Point mutations in a minibinder against a bacterial four helix bundle protein

The target is a bacterial four helix bundle protein with the sequence: MGSEKAKVENGEKGHPQELKDRTQAFALRVIRMTQALPRNREADVIGKQVLRSATSVGANYRSACRGRSKAEFIAKLGIAEEEADETCYWLELLIQSGVMGKAKLEPLLQEAKELTAILTAAGRTAKKRK

The starting design is an 88-residue minibinder with the sequence: QKVKVDLSTEEGRKFAMEKGMEFANSPDFQKDFEEAKKKYGLKNIKVKGLDDSDPDDINPEDFKGKIVEIDDDDVAIFFLKYIKIVEV

Predicted structure:
Amino acid sequence: MGSEKAKVENGEKGHPQELKDRTQAFALRVIRMTQALPRNREADVIGKQVLRSATSVGANYRSACRGRSKAEFIAKLGIAEEEADETCYWLELLIQSGVMGKAKLEPLLQEAKELTAILTAAGRTAKKRK
Amino acid sequence: QKVKVDLSTEEGRKFAMEKGMEFANSPDFQKDFEEAKKKYGLKNIKVKGLDDSDPDDINPEDFKGKIVEIDDDDVAIFFLKYIKIVEV
């Protein structure tokens, strides 16, 4: 709460830095991407999968942050990491299958990889501190 | 050894911040993050953690406004709630 209150008017701008906000923004970007997918069988199937996994990243991360024990935190963080990694797979599949162009999806894939990397590292380090 | 950390106090928040800084700067975390970056082909990013944060930025409502009892090595959990990823 230590911030100045000047910027309540139209929300923040730019790239979110904190992981809580970043995972939410990522989910919204994937939602918008799935709305732009072509309407064919493979796009519908893969789109459903990536939508589920991408929205689950933030949900599980937030659940981890609400945890009150190390064991609970590590378990939920691990799920968030798995969902982020799965999201990378679905995005790569959309690119490689030609359902959506690489140029359009590459920024989203890059973000998914970054989220996965930090969640992986944090989980491994937290486990080592037993 | 578990310690009680009262996040409603400035002293408790400062303690949590210091432990989070130790986590972020630890060789284990730096190694794990570098390995993860290699796995996903990432470059030019780093974690910018609590070193830019004011201890009063820790909101007790994030922890239901209660004293947490936590191993002092596990206080690093608070780091993960406030970590940032930045491009270098």
């Amino acid at each position: 709460m230590g911030s100045e209150k000047a910027k309540v008017e139209n929300g923040e701008k730019g790239h979110p830095q904190e992981l809580k906000d970043r995972t939410q923004a990522f989910a919204l970007r994937v939602i918008r991407m799935t709305q732009a997918l072509p309407r064919n069988r493979e796009a519908d199937v893969i789109g459903k999968q990536v939508l589920r996994s991408a929205t689950s990243v933030g949900a599980n991360y937030r659940s981890a942050c609400r945890g009150r024990s190390k064991a609970e935190f590590i378990a939920k963080l691990g799920i968030a990491e798995e969902e982020a990694d799965e999201t990378c797979y679905w995005l790569e599949l959309l690119i490689q299958s030609g359902v959506m162009g690489k140029a359009k999806l590459e920024p989203l894939l890059q973000e998914a990889k970054e989220l996965t990397a930090i969640l992986t590292a944090a989980g491994r380090t937290a486990k080592k501190r037993k | 050894q578990k310690v009680k950390v009262d996040l409603s106090t400035e002293e408790g928040r400062k303690f949590a911040m210091e432990k989070g800084m130790e986590f972020a700067n630890s060789p284990d975390f730096q190694k794990d993050f570098e390995e993860a970056k290699k796995k996903y082909g990432l470059k030019n990013i780093k974690v910018k953690g609590l070193d830019d944060s004011d201890p009063d930025d820790i909101n007790p409502e994030d922890f239901k406004g209660k004293i947490v009892e936590i191993d002092d090595d596990d206080v690093a959990i608070f780091f993960l709630k406030y970590i940032k990823i930045v491009e270098v």

All structures and outcomes described here are computed predictions, not laboratory measurements.

The first variant, Lys84Ile, changes a lysine in the binder's fourth strand that rests against target Gln17. It is predicted to be neutral, and the starting design remains the current lead. The isoleucine only grazes Gln17, and the binder shifts so that its Phe23 reaches target Ala122 while its Ile85 leaves target Ile118. The lysine's contact appears to contribute little.

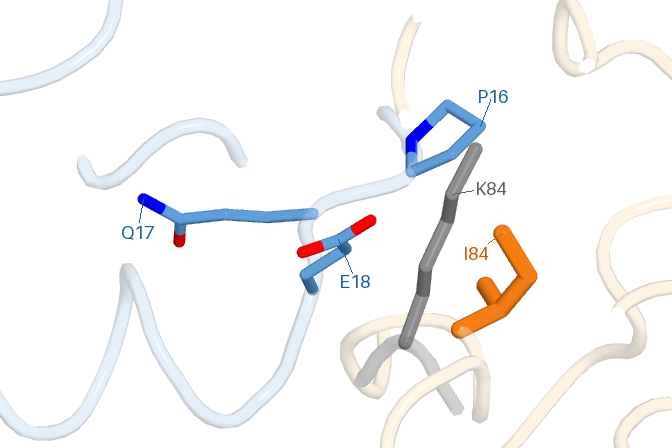
Lys84Ile is shown with the old side chain in gray, the new one in orange, and target Pro16, Gln17 and Glu18 in blue. Dashes in these pictures mark polar contacts in a single prediction; the text follows the consensus of the predictions, so the two can differ.

Glu35Lys reverses the charge of a residue in binder helix 2 that forms a salt bridge with target Arg124. Predicted binding is essentially unchanged, and the mutation is not kept. The lysine makes only marginal contact with Arg124, and binder Ser26 loses its hydrogen bond to target Arg129. Both polar interactions seem dispensable, perhaps because water competes for them.

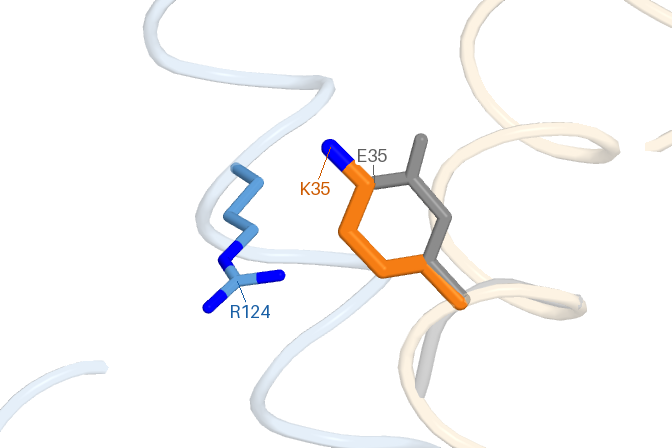
Glu35Lys is shown with target Arg124.

Ala76Phe places an aromatic ring in binder helix 3, where the alanine has no consistent contact with the target. The modelled interface improves greatly, and this variant becomes the current lead. Phe76 lies against target Lys70, Phe73, Ala126 and Arg129. Binder Phe23 also gains target Ala122 and Ala126, and binder Leu50 gains target Gln17, although the hydrogen bond from binder Ser26 to Arg129 is lost. The ring probably fills vacant space between two target helices, where an aromatic neighbour, an alanine and the aliphatic stems of basic residues offer a nonpolar surface.

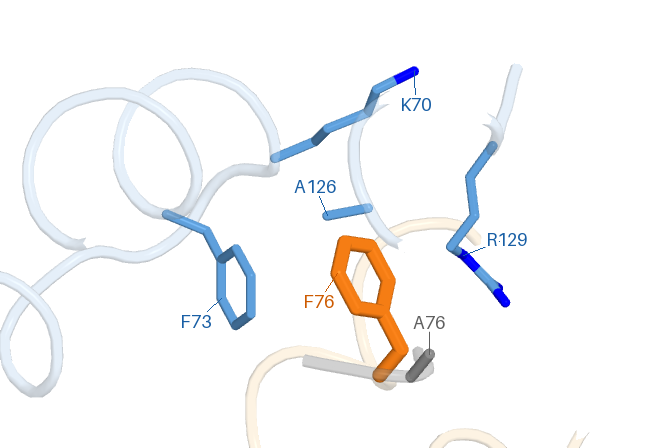
Ala76Phe is shown with target Lys70, Phe73, Ala126 and Arg129.

On this background, Ser26Leu alters a binder loop residue that now only brushes target Thr125. The variant is predicted to bind worse. Leu26 contacts target Arg129, and binder Phe29 and Ile83 take the place of binder Val47 against target Ile118. Meanwhile, binder Ile70 and Asp74 lose target Arg68 and Ser69, respectively. Accommodating the larger side chain may cost more elsewhere than it gains locally.

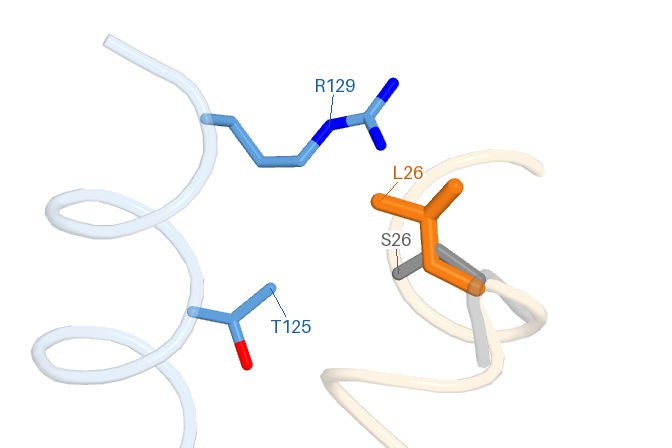
Ser26Leu is shown with target Thr125 and Arg129.

Phe29Leu removes a ring in binder helix 2 that covers target Ala121, Ala122 and Thr125. Predicted binding is sharply reduced. Leucine retains Ala121 and Thr125 but not Ala122, and binder Asp28, Leu50 and Ile70 each lose a contact. Alanines present a shallow surface, which a broad ring probably covers better than a smaller, branched side chain.

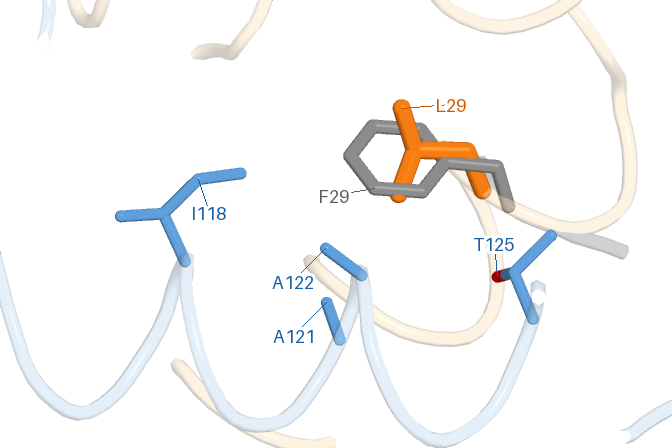
Phe29Leu is shown with target Ile118, Ala121, Ala122 and Thr125.

One turn along the same binder helix, Phe33Leu replaces a ring that sits against target Ala117, Ile118 and Ala121. The mutation is predicted to be strongly deleterious. Leu33 no longer reaches Ala117, and contacts fall away elsewhere, including that of binder Phe23 with target Ala126. Hydrophobicity alone appears insufficient here, and the ring's size and flat shape probably matter.

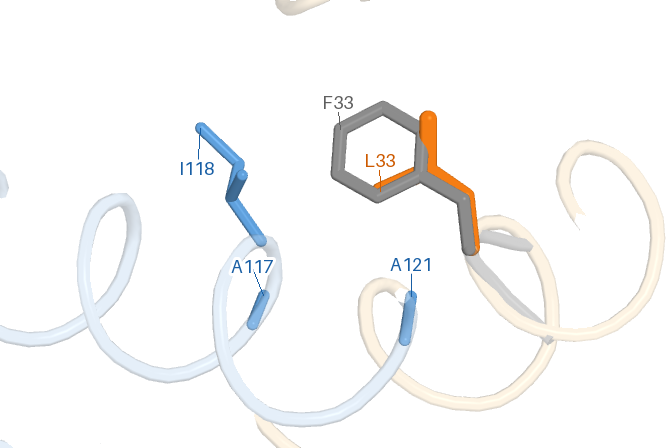
Phe33Leu is shown with target Ala117, Ile118 and Ala121.

Ile67Asp introduces a charge into binder strand 3, at a residue that just skims target Arg68. The modelled interface deteriorates. The aspartate forms no persistent target contact, despite the nearby arginine. The contacts do not explain the result, though aspartate generally suits a strand less well than isoleucine and may unsettle the binder's fold.

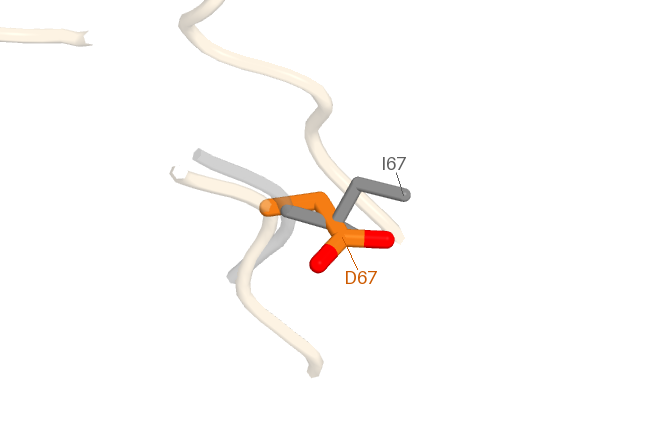
Ile67Asp is shown, with no target residue close enough to be drawn.

In binder helix 3, Phe79Met changes a residue in contact with target Ile118 and Ala122. This variant is predicted to bind worse than the current lead. Methionine keeps Ala122 but gives up Ile118. Binder Ala36 gains target Thr120, while binder Asp28, Leu50 and Ile70 lose contacts. A slender, flexible chain probably spans this hydrophobic patch less effectively than a rigid ring.

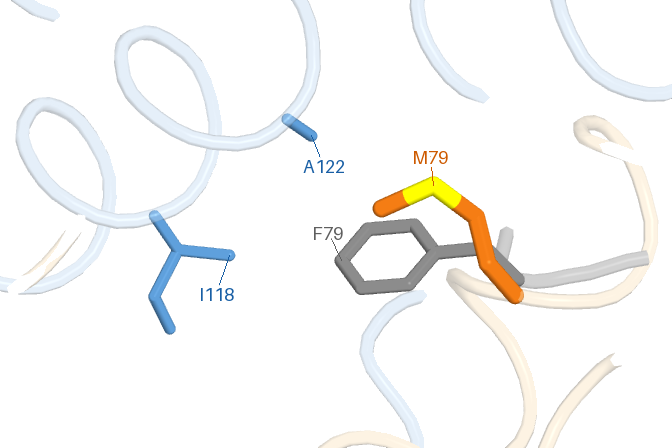
Phe79Met is shown with target Ile118 and Ala122.

Asp28Glu lengthens an acidic side chain in binder helix 2 that lies against target Lys128. Predicted binding is reduced. The glutamate leaves Lys128 and makes only glancing contact with target Thr125 and Arg129. Binder Ser26 regains its hydrogen bond to Arg129, while binder Phe76 loses its contact with that arginine. Since the charge is conserved, the likely cause is geometric, possibly a repositioning of Arg129 away from the ring.

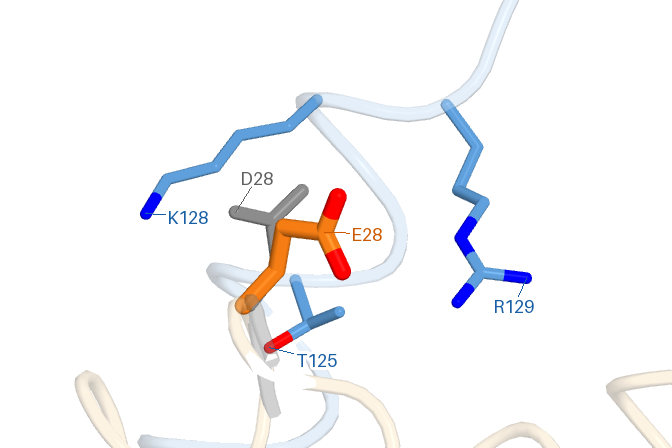
Asp28Glu is shown with target Thr125, Lys128 and Arg129.

Ile83Tyr enlarges a residue in binder strand 4 that touches target Leu19. The modelled interface deteriorates markedly. The tyrosine only skims target Gln17, Glu18 and Leu19, and the binder changes position. Its Lys81 gains a backbone hydrogen bond to target Tyr61, but its Leu50 loses Gln17 and Glu18, and its Phe23 loses target Ala126. The shift suggests that the site cannot hold a long ring with a polar tip.

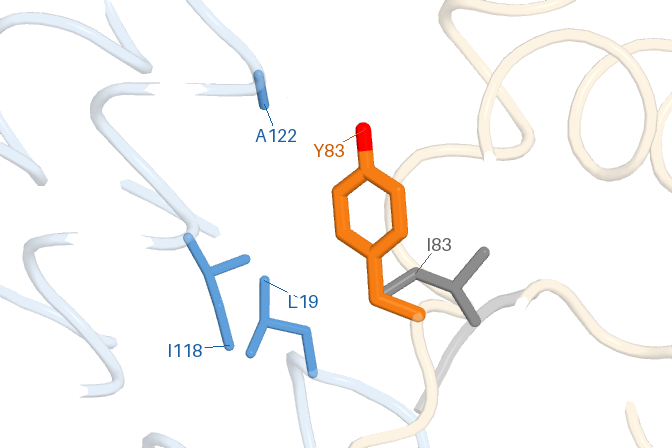
Ile83Tyr is shown with target Leu19, Ile118 and Ala122.

Phe33Ile puts a beta-branched residue in place of the binder ring facing target Ala117, Ile118 and Ala121. The variant is predicted to bind far worse. Like leucine, isoleucine holds Ile118 and Ala121 but misses Ala117. Other losses include the contact of binder Phe79 with Ile118. The agreement between the two aliphatic replacements supports the inference that this position needs the reach of a ring.

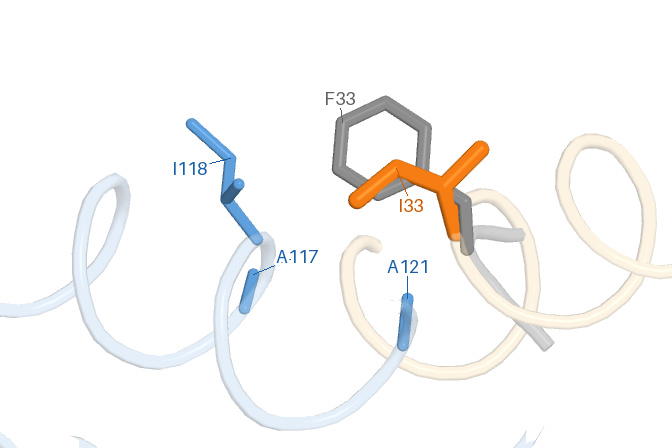
Phe33Ile is shown with target Ala117, Ile118 and Ala121.

Ile70Arg alters a residue in binder strand 3 that leans on target Arg68. It is predicted to be highly deleterious. The new arginine hydrogen bonds to the backbone of target Cys65 and Gly67, but neither it nor binder Ile77 now rests on Arg68. Binder Asp74 and Phe76 also lose contacts. The new bonds probably cannot offset the lost packing and the cost of placing a positive charge beside an arginine-rich loop.

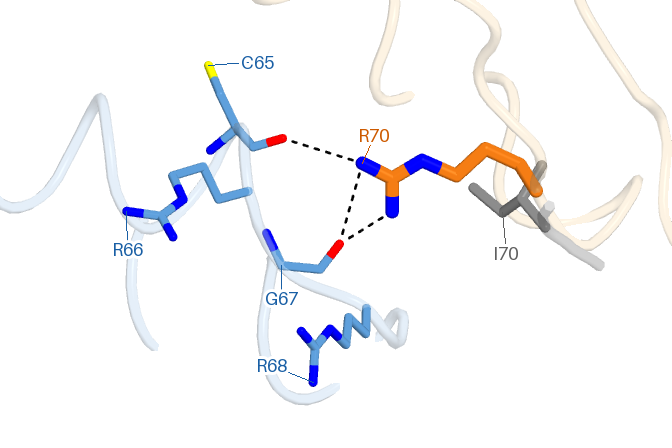
Ile70Arg is shown with target Cys65, Arg66, Gly67 and Arg68.

Leu50Tyr changes a binder loop residue that contacts target Gln17 and Glu18. Predicted binding is reduced. The tyrosine stays against Glu18 and hydrogen bonds to its backbone, but leaves Gln17. Binder Lys84 gains target Pro16, and binder Lys81 loses target Cys65. A hydrogen bond to a possibly mobile target loop may be worth less than the packing it replaces.

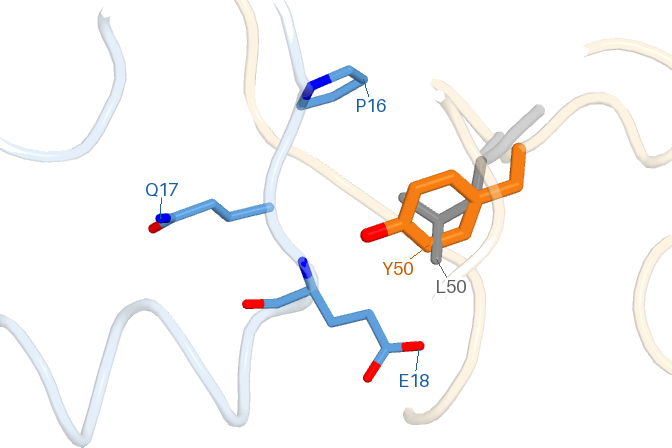
Leu50Tyr is shown with target Pro16, Gln17 and Glu18.

Phe76Ile replaces the binder ring introduced earlier, which meets target Lys70, Phe73, Ala126 and Arg129. The modelled interface deteriorates severely. Isoleucine reaches only Phe73 and Ala126, and binder Phe23 loses target Ala122 and Ala126, undoing much of what Ala76Phe added. With both alanine and isoleucine faring much worse than phenylalanine, the site appears to favor a large, flat side chain, which may also help to seat Phe23.

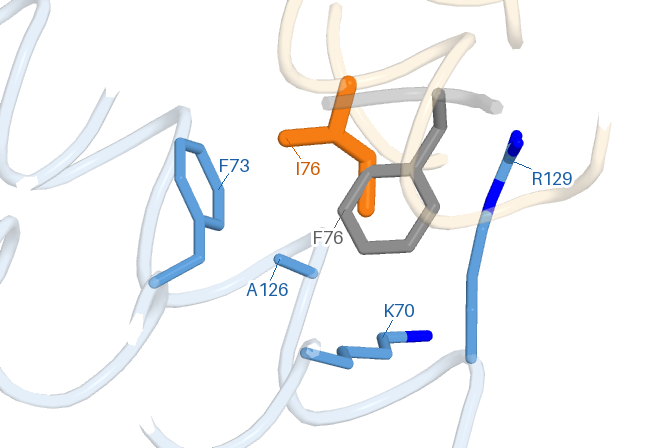
Phe76Ile is shown with target Lys70, Phe73, Ala126 and Arg129.

Ala36Tyr adds a ring to binder helix 2 where the alanine touches target Ala117. This variant is predicted to bind much worse. The tyrosine contacts target Ala117, Thr120 and Ala121 and hydrogen bonds to target Arg124. Binder Asp32 gains a salt bridge with Arg124 but loses its hydrogen bond to the backbone of target Thr125. The contacts alone do not account for so large a decline; one possibility is that the added bulk disturbs the close fit between the two helices.

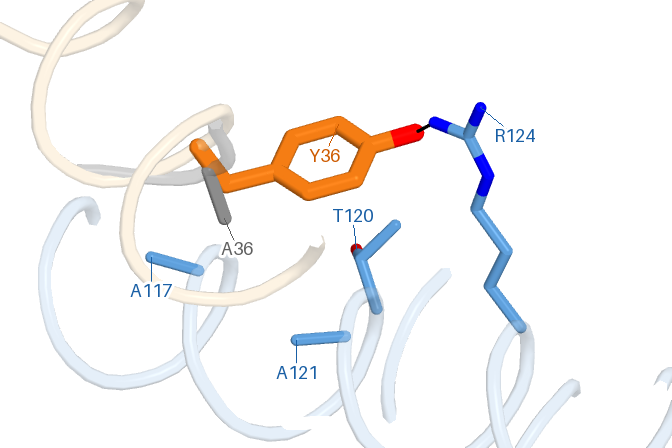
Ala36Tyr is shown with target Ala117, Thr120, Ala121 and Arg124.

Tyr82Phe removes a hydroxyl group from a residue in binder helix 3 that has no stable target contact. The mutation is predicted to be beneficial, and it joins Ala76Phe in the current lead. Phe82 makes no stable target contact either, but the adjacent binder Lys81 exchanges its packing against target Cys65 for a hydrogen bond to that residue's backbone. The benefit is presumably indirect, perhaps arising from better packing within the binder that adjusts helix 3.

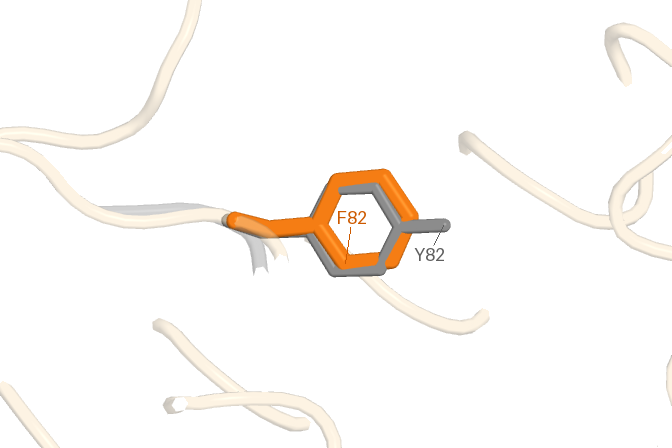
Tyr82Phe is shown, with no target residue close enough to be drawn.

Ile77Thr, made on the double mutant, changes a residue in binder helix 3 that contacts target Arg68 and Phe73. Predicted binding is about the same, and the current lead stands. Threonine keeps Phe73 but not Arg68. Binder Phe23 gains Phe73, while binder Asp74 loses target Lys70. A smaller beta-branched residue seems adequate here, possibly because Phe73 remains covered.

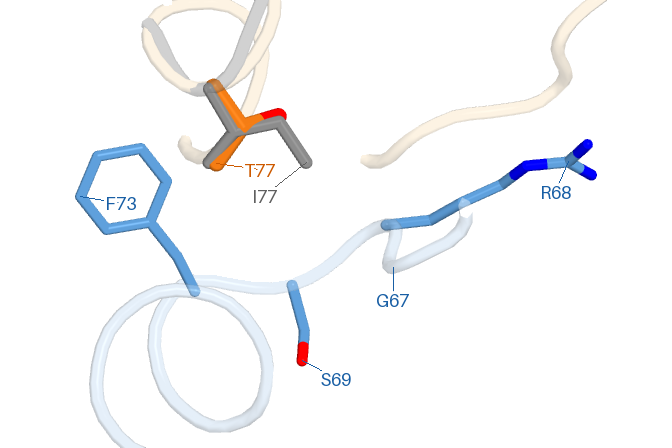
Ile77Thr is shown with target Gly67, Arg68, Ser69 and Phe73.

Ile58Leu exchanges isomers at a binder loop position without a regular target contact. It is predicted to be neutral and is not carried forward. The leucine reaches target Glu18, but this peripheral contact with a charged residue probably buries too little nonpolar surface to matter.

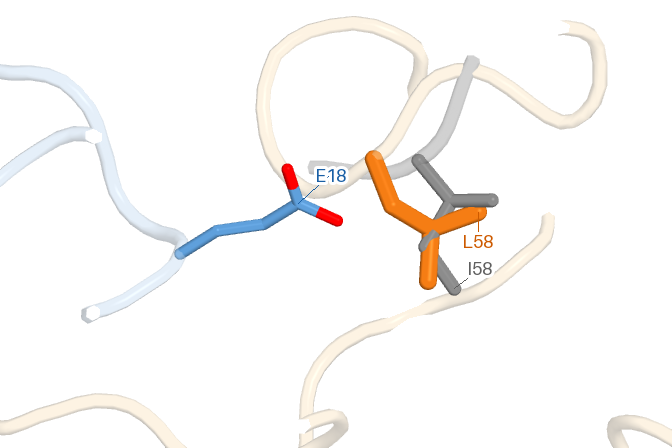
Ile58Leu is shown with target Glu18.

The best design overall is Ala76Phe/Tyr82Phe, which is predicted to bind far better than the starting design and has a confidently modelled interface. Its sequence is: QKVKVDLSTEEGRKFAMEKGMEFANSPDFQKDFEEAKKKYGLKNIKVKGLDDSDPDDINPEDFKGKIVEIDDDDVFIFFLKFIKIVEV

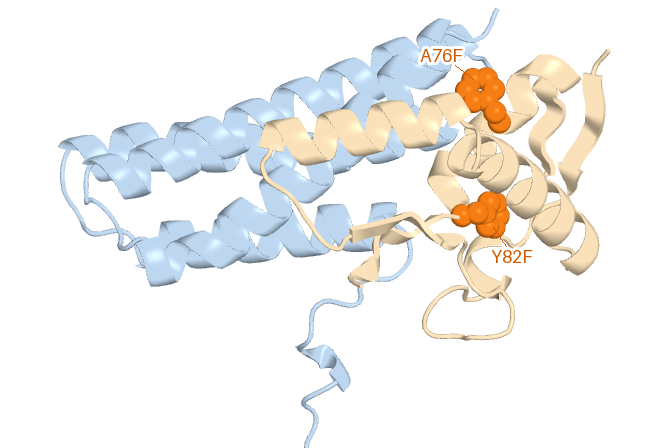
The final complex is shown with the target in pale blue, the binder in pale orange, and the Ala76Phe/Tyr82Phe side chains as orange spheres.

The predictions favor a binder that lays aromatic rings over the target's alanine-rich helical face, from Ala117 and Ile118 to Ala126, and against target Phe73. Binder positions 29, 33, 76 and 79 appear to carry this interface, and each prefers phenylalanine to the alternatives examined. Phenylalanine is also preferred to tyrosine at binder position 82, apparently in a supporting role. Around these rings, the favored binder residues are a small alanine at 36, aliphatic side chains at 50, 67, 70 and 83, and short polar ones at 26 and 28. Binder Phe23, Asp32, Tyr40, Leu80 and Ile85 also make extensive modelled contacts, but no variant tests them directly. Binder positions 35, 58, 77 and 84 each tolerate the one substitution examined, without gain.

The predictions disfavor replacing the central rings with nonaromatic side chains, adding bulk at binder positions 36 and 83, and introducing aspartate at 67 or arginine at 70. New hydrogen bonds from large polar side chains do not by themselves improve predicted binding, which appears to depend more on filling open nonpolar space while preserving the surrounding fit.